How do you grip a protein surface where greasy side chains sit among charges of both signs? A binder has to cover the hydrocarbon without stranding a charge away from water. That is the problem posed by our target, a nuclease domain-containing protein from Gammaproteobacteria. Every structure and binding effect here is computed, not measured.

Here is the target: MMTARSKKITDSANGQDCTLRLPGICNHDPQTVVFAHIGRRRGIGIKCADYFGVYACDACHSEIDRRTRIMDTEHLEAEKLRALEETQERLFEAGLIQIG

And here is the starting minibinder, 78 residues long: NQRRKFVREMFKEQLEEFKEDLKNGDKAGIIWASRLIFLALNGEKTKSPERLEEIERQMKEAIKNDDLEGLLKIIEEQ

Co-folded model of the target and the binder:
Amino acid sequence: MMTARSKKITDSANGQDCTLRLPGICNHDPQTVVFAHIGRRRGIGIKCADYFGVYACDACHSEIDRRTRIMDTEHLEAEKLRALEETQERLFEAGLIQIG
Amino acid sequence: NQRRKFVREMFKEQLEEFKEDLKNGDKAGIIWASRLIFLALNGEKTKSPERLEEIERQMKEAIKNDDLEGLLKIIEEQ
Repeated sequence: MMTARSKKITDSANGQDCTLRLPGICNHDPQTVVFAHIGRRRGIGIKCADYFGVYACDACHSEIDRRTRIMDTEHLEAEKLRALEETQERLFEAGLIQIG
Repeated sequence: NQRRKFVREMFKEQLEEFKEDLKNGDKAGIIWASRLIFLALNGEKTKSPERLEEIERQMKEAIKNDDLEGLLKIIEEQ
């Protein structure tokens, strides 16, 4: 059984580079980066919810939450998947994902 | 190793989500789950790049043709 929880994961984003880096949107400011959960069914029975997140600067965060709507949805979804994989790799490198 | 175990669990979890989405006719959910499944296959590091490219091509073709049962078959063979 796989679990990855907590404040350690969400705090891991502090001071990191944005993994979204949305073209023409990202401000490239690590000071604003937070861990943003993504996915279609966040919070509904998803056992690996903290694995489904990205490091997002405040500008990219607003975009994926659609508070701004600069990038079309199809392109945004592709960028979210790339960023998800990259963020998971960083979490593994930091030792924040454990299985069993 | 921990990375391989993680991506294998993600594969299993997302395959179950895929099947539920298929049962409910949630095409957007099917596509999202299939993309996560491919990320898991790529992250497992057990298949050659050439094999992964072929799997991805087959999955994309199935999605384009709205062949969702064929997509499931491709995934279940992995």

Each step makes substitutions in the best binder so far, which I call the template, and is judged against it.

We begin with Ala28→Glu, in helix 2, where the alanine grazes target Arg40. The model says this greatly weakens the interface. No reliable pose emerges, so contacts cannot tell us why an acid fails beside an arginine.

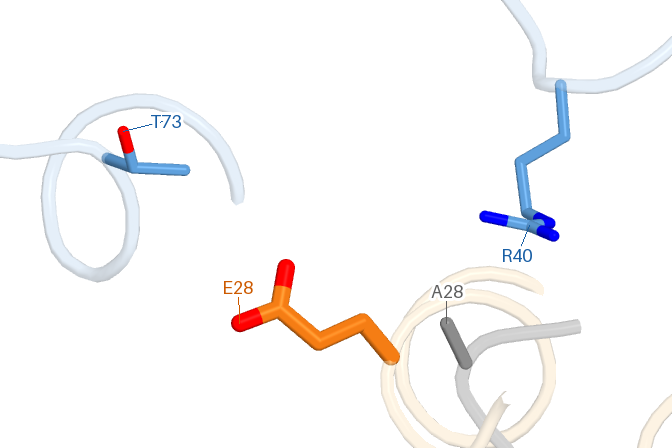
Ala28→Glu, laid onto the template's pose near target Arg40 and Thr73, with the old side chain gray, the new orange and target residues blue. Here and below, any dashes link polar atoms that lie close in one sampled model; some don't hold up in repeat predictions, and the text doesn't count them.

Gln14→Ile changes a helix 1 residue that brushes target Phe52. The variant is predicted to lose much of its affinity. Its placement is uncertain, but a nearby ring is apparently not reason enough to add a branched hydrocarbon.

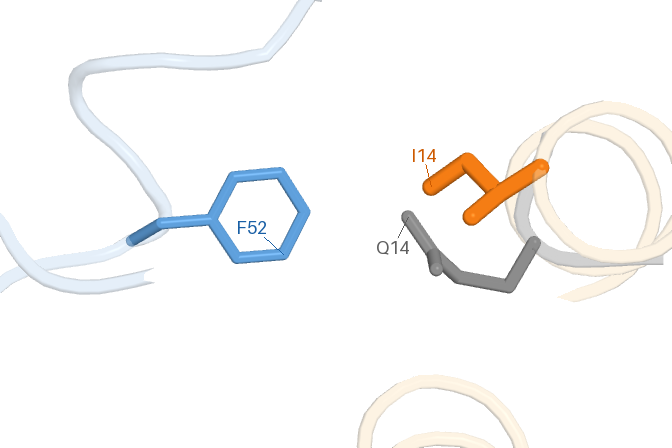
Gln14→Ile, laid onto the template's pose beside target Phe52.

Now take Arg3→Met + Glu13→Met. Arg3 forms a salt bridge with target Glu89 and rests on Phe92, while Glu13 skims target Ile46, Cys48 and Phe52. The modelled interaction suffers, and no pose is convincing. Losing the bridge may contribute, but the two changes cannot be separated.

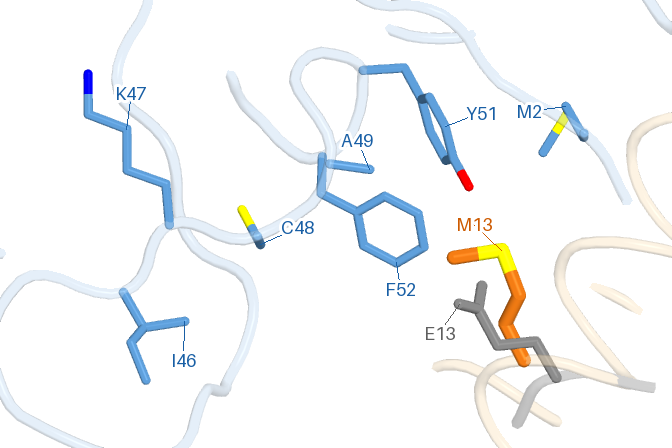
Glu13→Met near target Ile46, Cys48 and Phe52.

In Glu9→Ala + Ile75→Leu, the glutamate lies against target Met2, and the isoleucine, in helix 4, has no lasting partner. The predicted strength of binding persists. Alanine still reaches Met2, suggesting that this contact needs no carboxylate. With a tie, we keep the template.

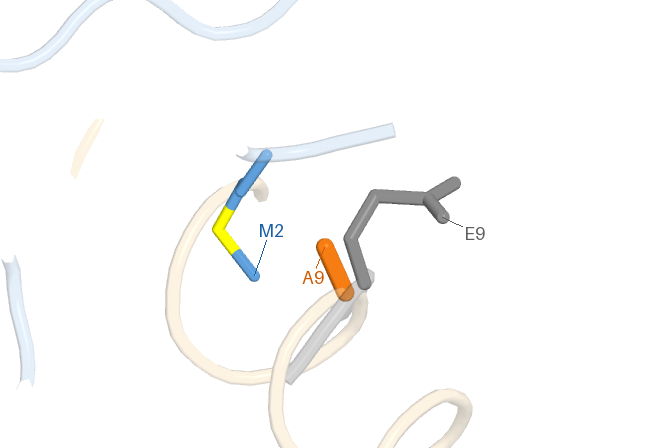
Glu9→Ala beside target Met2.

Glu13→Asp + Asn42→His alters two light contacts, the first around target Cys48 and the second with target Glu85. The model says the pair weakens the interface severely. Aspartate has less reach and histidine more bulk, but without a trustworthy pose I cannot blame either.

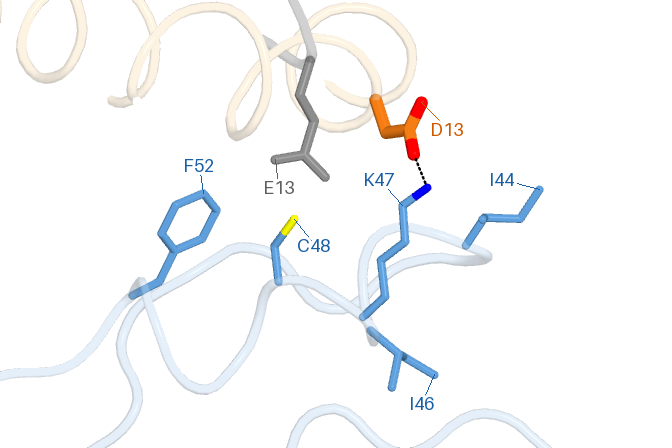
Glu13→Asp near target Ile46, Lys47 and Cys48.

Next comes Met10→Thr + Arg35→Trp. The methionine leans on target Phe52, the arginine on target Leu81. Computed affinity drops sharply, and the binder finds no clear position. Threonine may be too short to reach the ring, or tryptophan too bulky for its place.

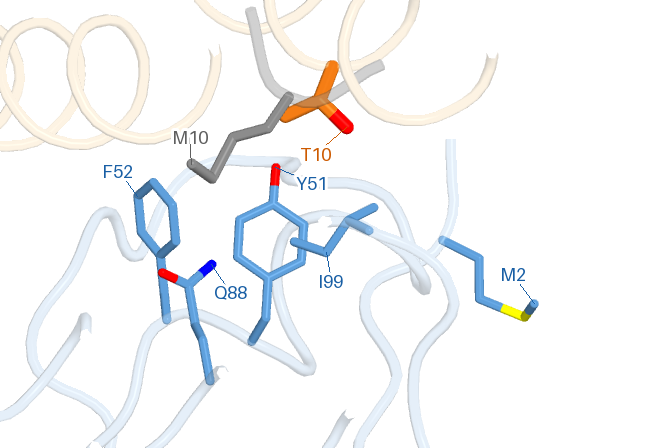
Met10→Thr near target Tyr51 and Phe52.

Leu36→Val + Asn42→Arg falls within helix 2. Leu36 only just reaches target Phe52, Leu81 and Leu84, as Asn42 does target Glu85. The predicted interaction benefits. Valine settles against Phe52 and arginine forms a salt bridge with Glu85, although binder Gln2 loses its packing against target Ile99. Either new contact could explain the gain, and both substitutions enter the template.

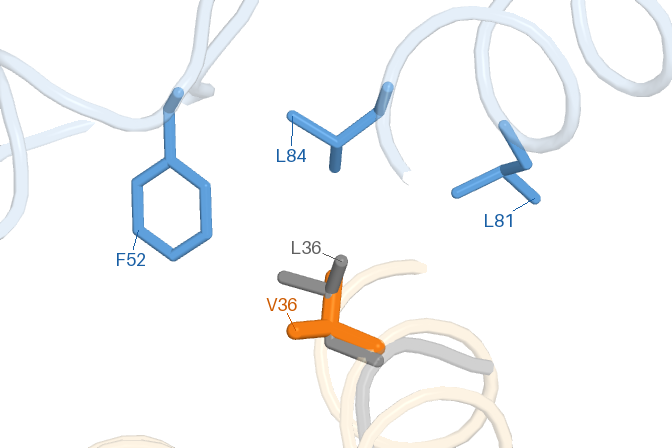
Leu36→Val among target Phe52, Leu81 and Leu84.

Consider Arg3→Lys + Trp32→Tyr. Arg3 holds target Glu89 and Phe92, and Trp32 spreads across target Ile38, Gly39, Arg40 and Leu81. The expected strength of binding shrinks greatly. Lysine keeps both of arginine's partners, while tyrosine keeps only Arg40. That points toward position 32, though it is not tested alone.

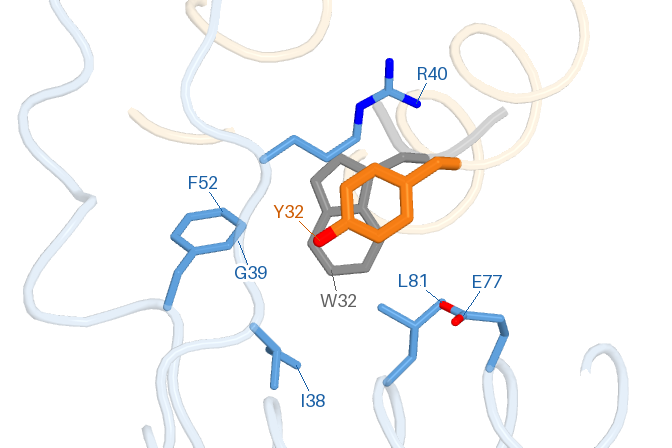
Trp32→Tyr near target Ile38, Gly39, Arg40 and Leu81.

What about Phe6→Asp + Leu39→Gly? Phe6 nestles among target Tyr51, Gln88, Phe92, Ile97 and Ile99, and Leu39 meets target Leu81 and Glu85. The model says the interface becomes far weaker, with no dependable pose. A charge in a greasy pocket is probably costly, as is a glycine that removes packing and loosens a helix.

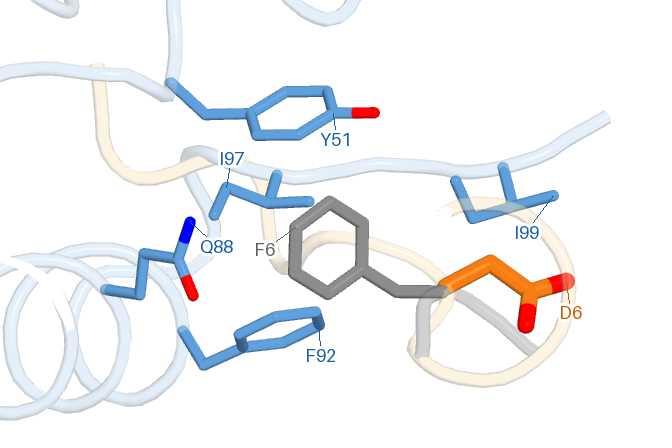
Phe6→Asp, laid onto the template's pose among target Tyr51, Phe92 and Ile99.

Arg3→Lys + Phe6→Asn changes the partner of target Glu89 and the occupant of that same pocket. This variant loses a great deal of predicted affinity and cannot be placed with confidence. Asparagine is neutral, so the likely trouble goes beyond charge to the missing hydrophobic ring.

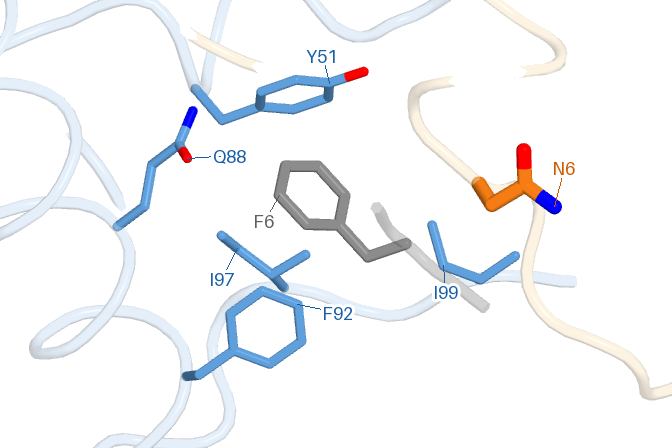
Phe6→Asn, laid onto the template's pose among target Tyr51, Phe92 and Ile97.

Now we try Glu13→Leu alone. In this template, the glutamate touches target Cys48 and hydrogen-bonds to target Tyr51. The computed interaction suffers. Leucine makes no stable contact, which suggests that this spot rewards a polar tip.

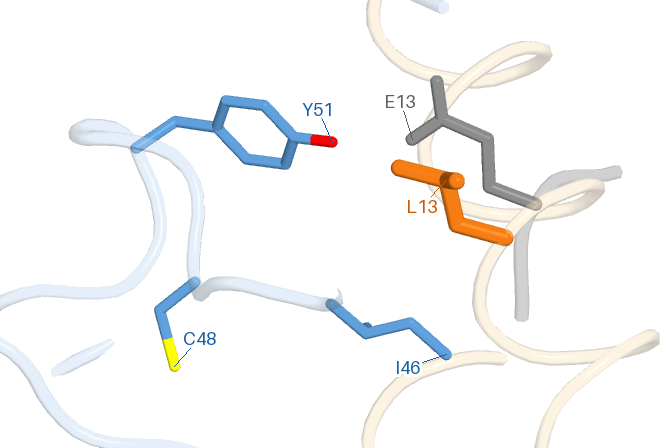
Glu13→Leu near target Ile46, Cys48 and Tyr51.

Gly43→Gln changes a helix 2 residue with no consistent target contact. The predicted strength of binding grows substantially. Glutamine lies against target Glu85 and hydrogen-bonds to target Gln88. Elsewhere, binder Gln2, Phe6 and Glu9 pick up target Gln98, Cys48 and Lys47 respectively, while Trp32 lets go of target Ile38. The side chain probably fills a gap and may steady the helix. We carry it forward.

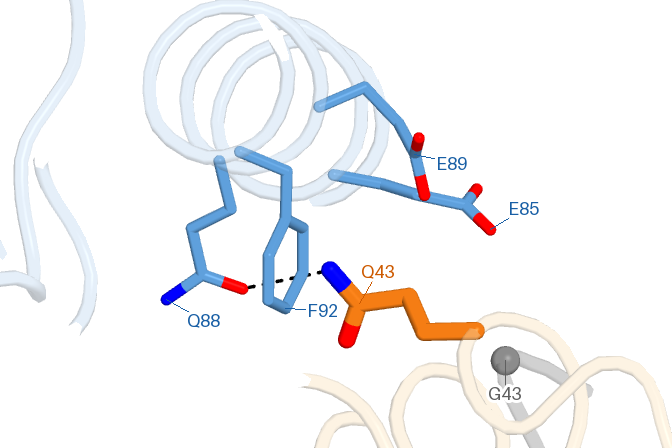
Gly43→Gln near target Glu85, Gln88 and Glu89.

In Val7→Tyr + Trp32→Gln, the valine has no regular partner, and the tryptophan covers target Gly39, Arg40 and Leu81. The model says the pair strengthens the interface. Tyrosine hydrogen-bonds to target Gln88 and rests on Phe92, while Gln32 merely grazes target Glu77. Binder Asp21 gains a salt bridge to target Arg40, and binder Gln43 moves its hydrogen bond to target Glu89. These gains plausibly outweigh the lost tryptophan packing. Both substitutions join the template.

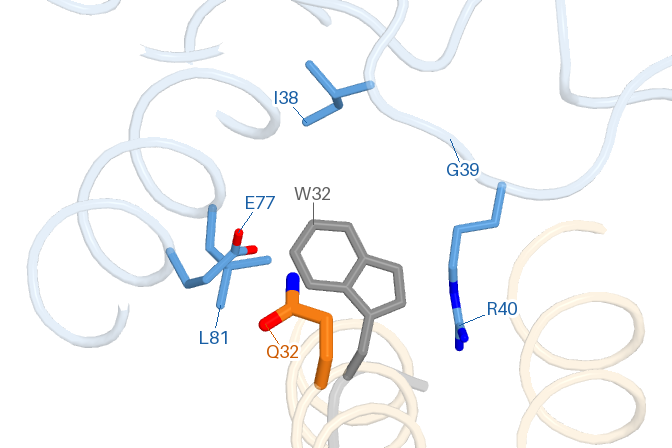
Trp32→Gln near target Arg40, Glu77 and Leu81.

Gln2→Ile replaces a residue that touches target Gln98 and hydrogen-bonds to the backbone of target Ile99. The variant keeps its predicted affinity. Isoleucine contacts both, plus target Phe92, while binder Phe6 slips off Ile99. It looks like an even trade, and the template stays.

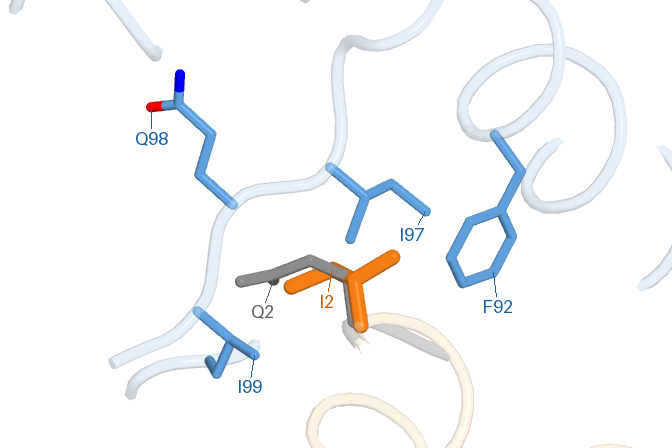
Gln2→Ile near target Phe92, Gln98 and Ile99.

Gln2→Ser + Arg3→Lys changes that glutamine again, along with the arginine on target Glu89 and Phe92. The modelled interaction is essentially unaffected. Serine only brushes Phe92, and lysine preserves the bridge and the packing, so the glutamine's contacts seem dispensable. Neither change is adopted.

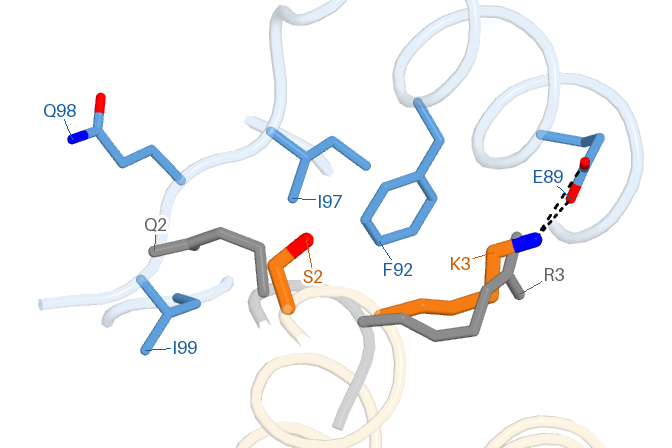
Gln2→Ser + Arg3→Lys near target Glu89, Phe92 and Ile99.

For Glu17→Tyr + Leu39→Phe, the glutamate lies along target Arg40 and Arg41, pairing its charge with Arg40, and the leucine meets target Leu81 and Glu85. The computed strength of binding shrinks. Tyrosine retains only packing with Arg40, and binder Asp26 also loses its bridge to that arginine. Phenylalanine adds target Leu84. Lost charge pairing or crowding by the rings could be responsible.

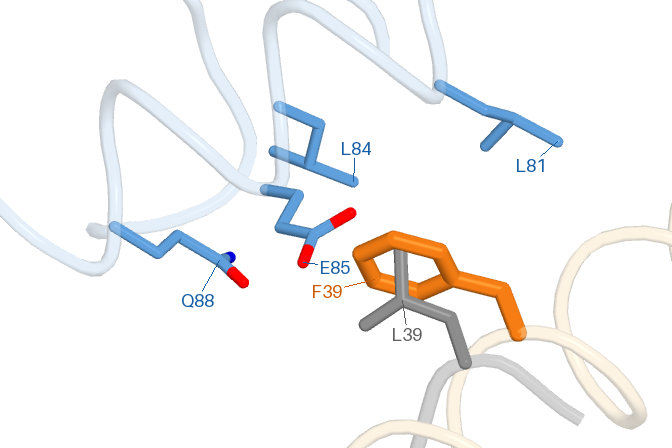
Leu39→Phe near target Leu81, Leu84 and Glu85.

Arg3→Val + Glu20→Asp involves the arginine bridging to target Glu89 and a glutamate with no firm contact. The model says the interface stays about as strong. Valine loses the bridge but still touches target Phe92, and aspartate skims target Arg41. Packing may therefore matter more than charge at position 3. We keep the template.

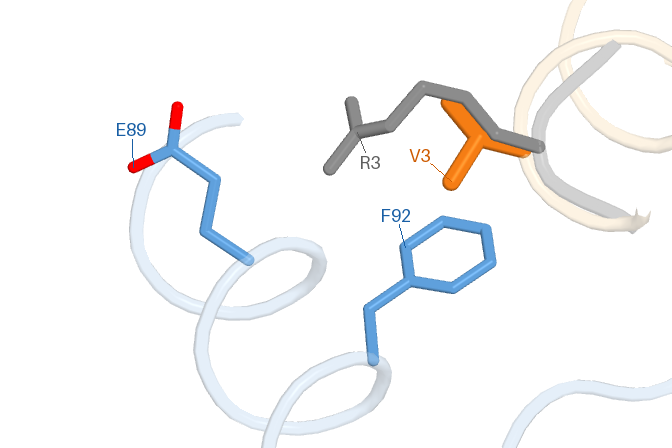
Arg3→Val beside target Glu89 and Phe92.

Glu17→Gln + Leu39→Ile returns to the residues facing the target's arginine pair and its Leu81 and Glu85. Expected affinity holds, and the template is unchanged. Both new side chains keep their packing partners, though the salt bridge from position 17 goes, and binder Arg35 picks up target Leu81. That bridge seems optional when the side chains stay similar in size.

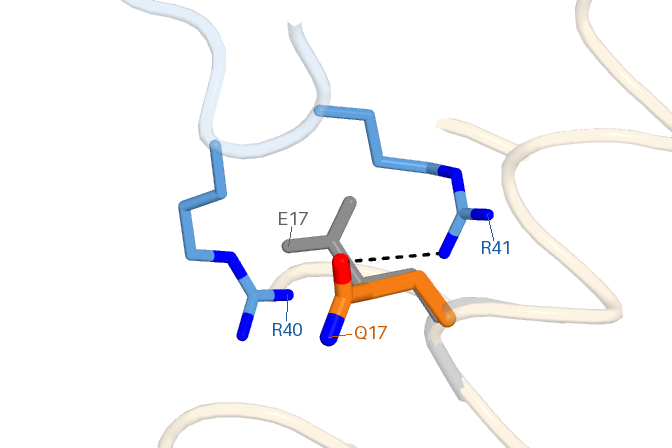
Glu17→Gln beside target Arg40 and Arg41.

Phe6→Ile changes the ring surrounded by target Cys48, Tyr51, Gln88, Phe92, Ile97 and Ile99. The predicted interaction suffers badly. Isoleucine misses Cys48 and Gln88, and binder Gln2 and Glu9 lose contacts too. Hydrophobicity alone seems insufficient, and the pocket probably needs the ring's breadth.

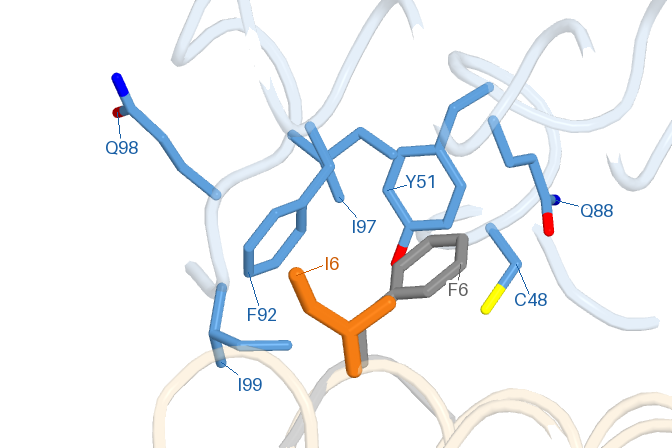
Phe6→Ile among target Cys48, Tyr51, Gln88 and Phe92.

The best design overall thus carries Val7→Tyr + Trp32→Gln + Leu36→Val + Asn42→Arg + Gly43→Gln. It has a confidently modelled interface and is predicted to bind far better than the start.

Here is its sequence: NQRRKFYREMFKEQLEEFKEDLKNGDKAGIIQASRVIFLALRQEKTKSPERLEEIERQMKEAIKNDDLEGLLKIIEEQ

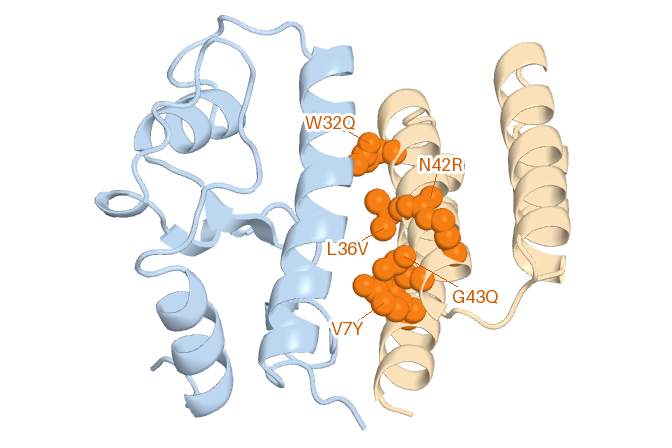
The final complex, with the target pale blue, the binder pale orange and side chains that differ from the start as orange spheres.

So what does this target want? On binder helix 1, the predictions favor phenylalanine at position 6, in the pocket lined by target Tyr51 and Phe92, and glutamate at 13, reaching the loop around target Cys48. On helix 2, they favor glutamine at 43, beside target Glu85 and Glu89.

With evidence only from paired substitutions, they also favor tyrosine at 7, methionine at 10 and valine at 36 against target Phe52, an aliphatic side chain at 39, and arginine at 42 opposite target Glu85. Binder acids surround target Arg40, although position 17 accepts glutamine, and positions 2 and 3 allow some variety.

The predictions argue against polar or smaller aliphatic residues at 6, hydrophobic ones at 13, isoleucine at 14 and glutamate at 28. Above all, they favor filling the hydrophobic pocket with a ring and meeting the polar groups around it with side chains long enough to reach.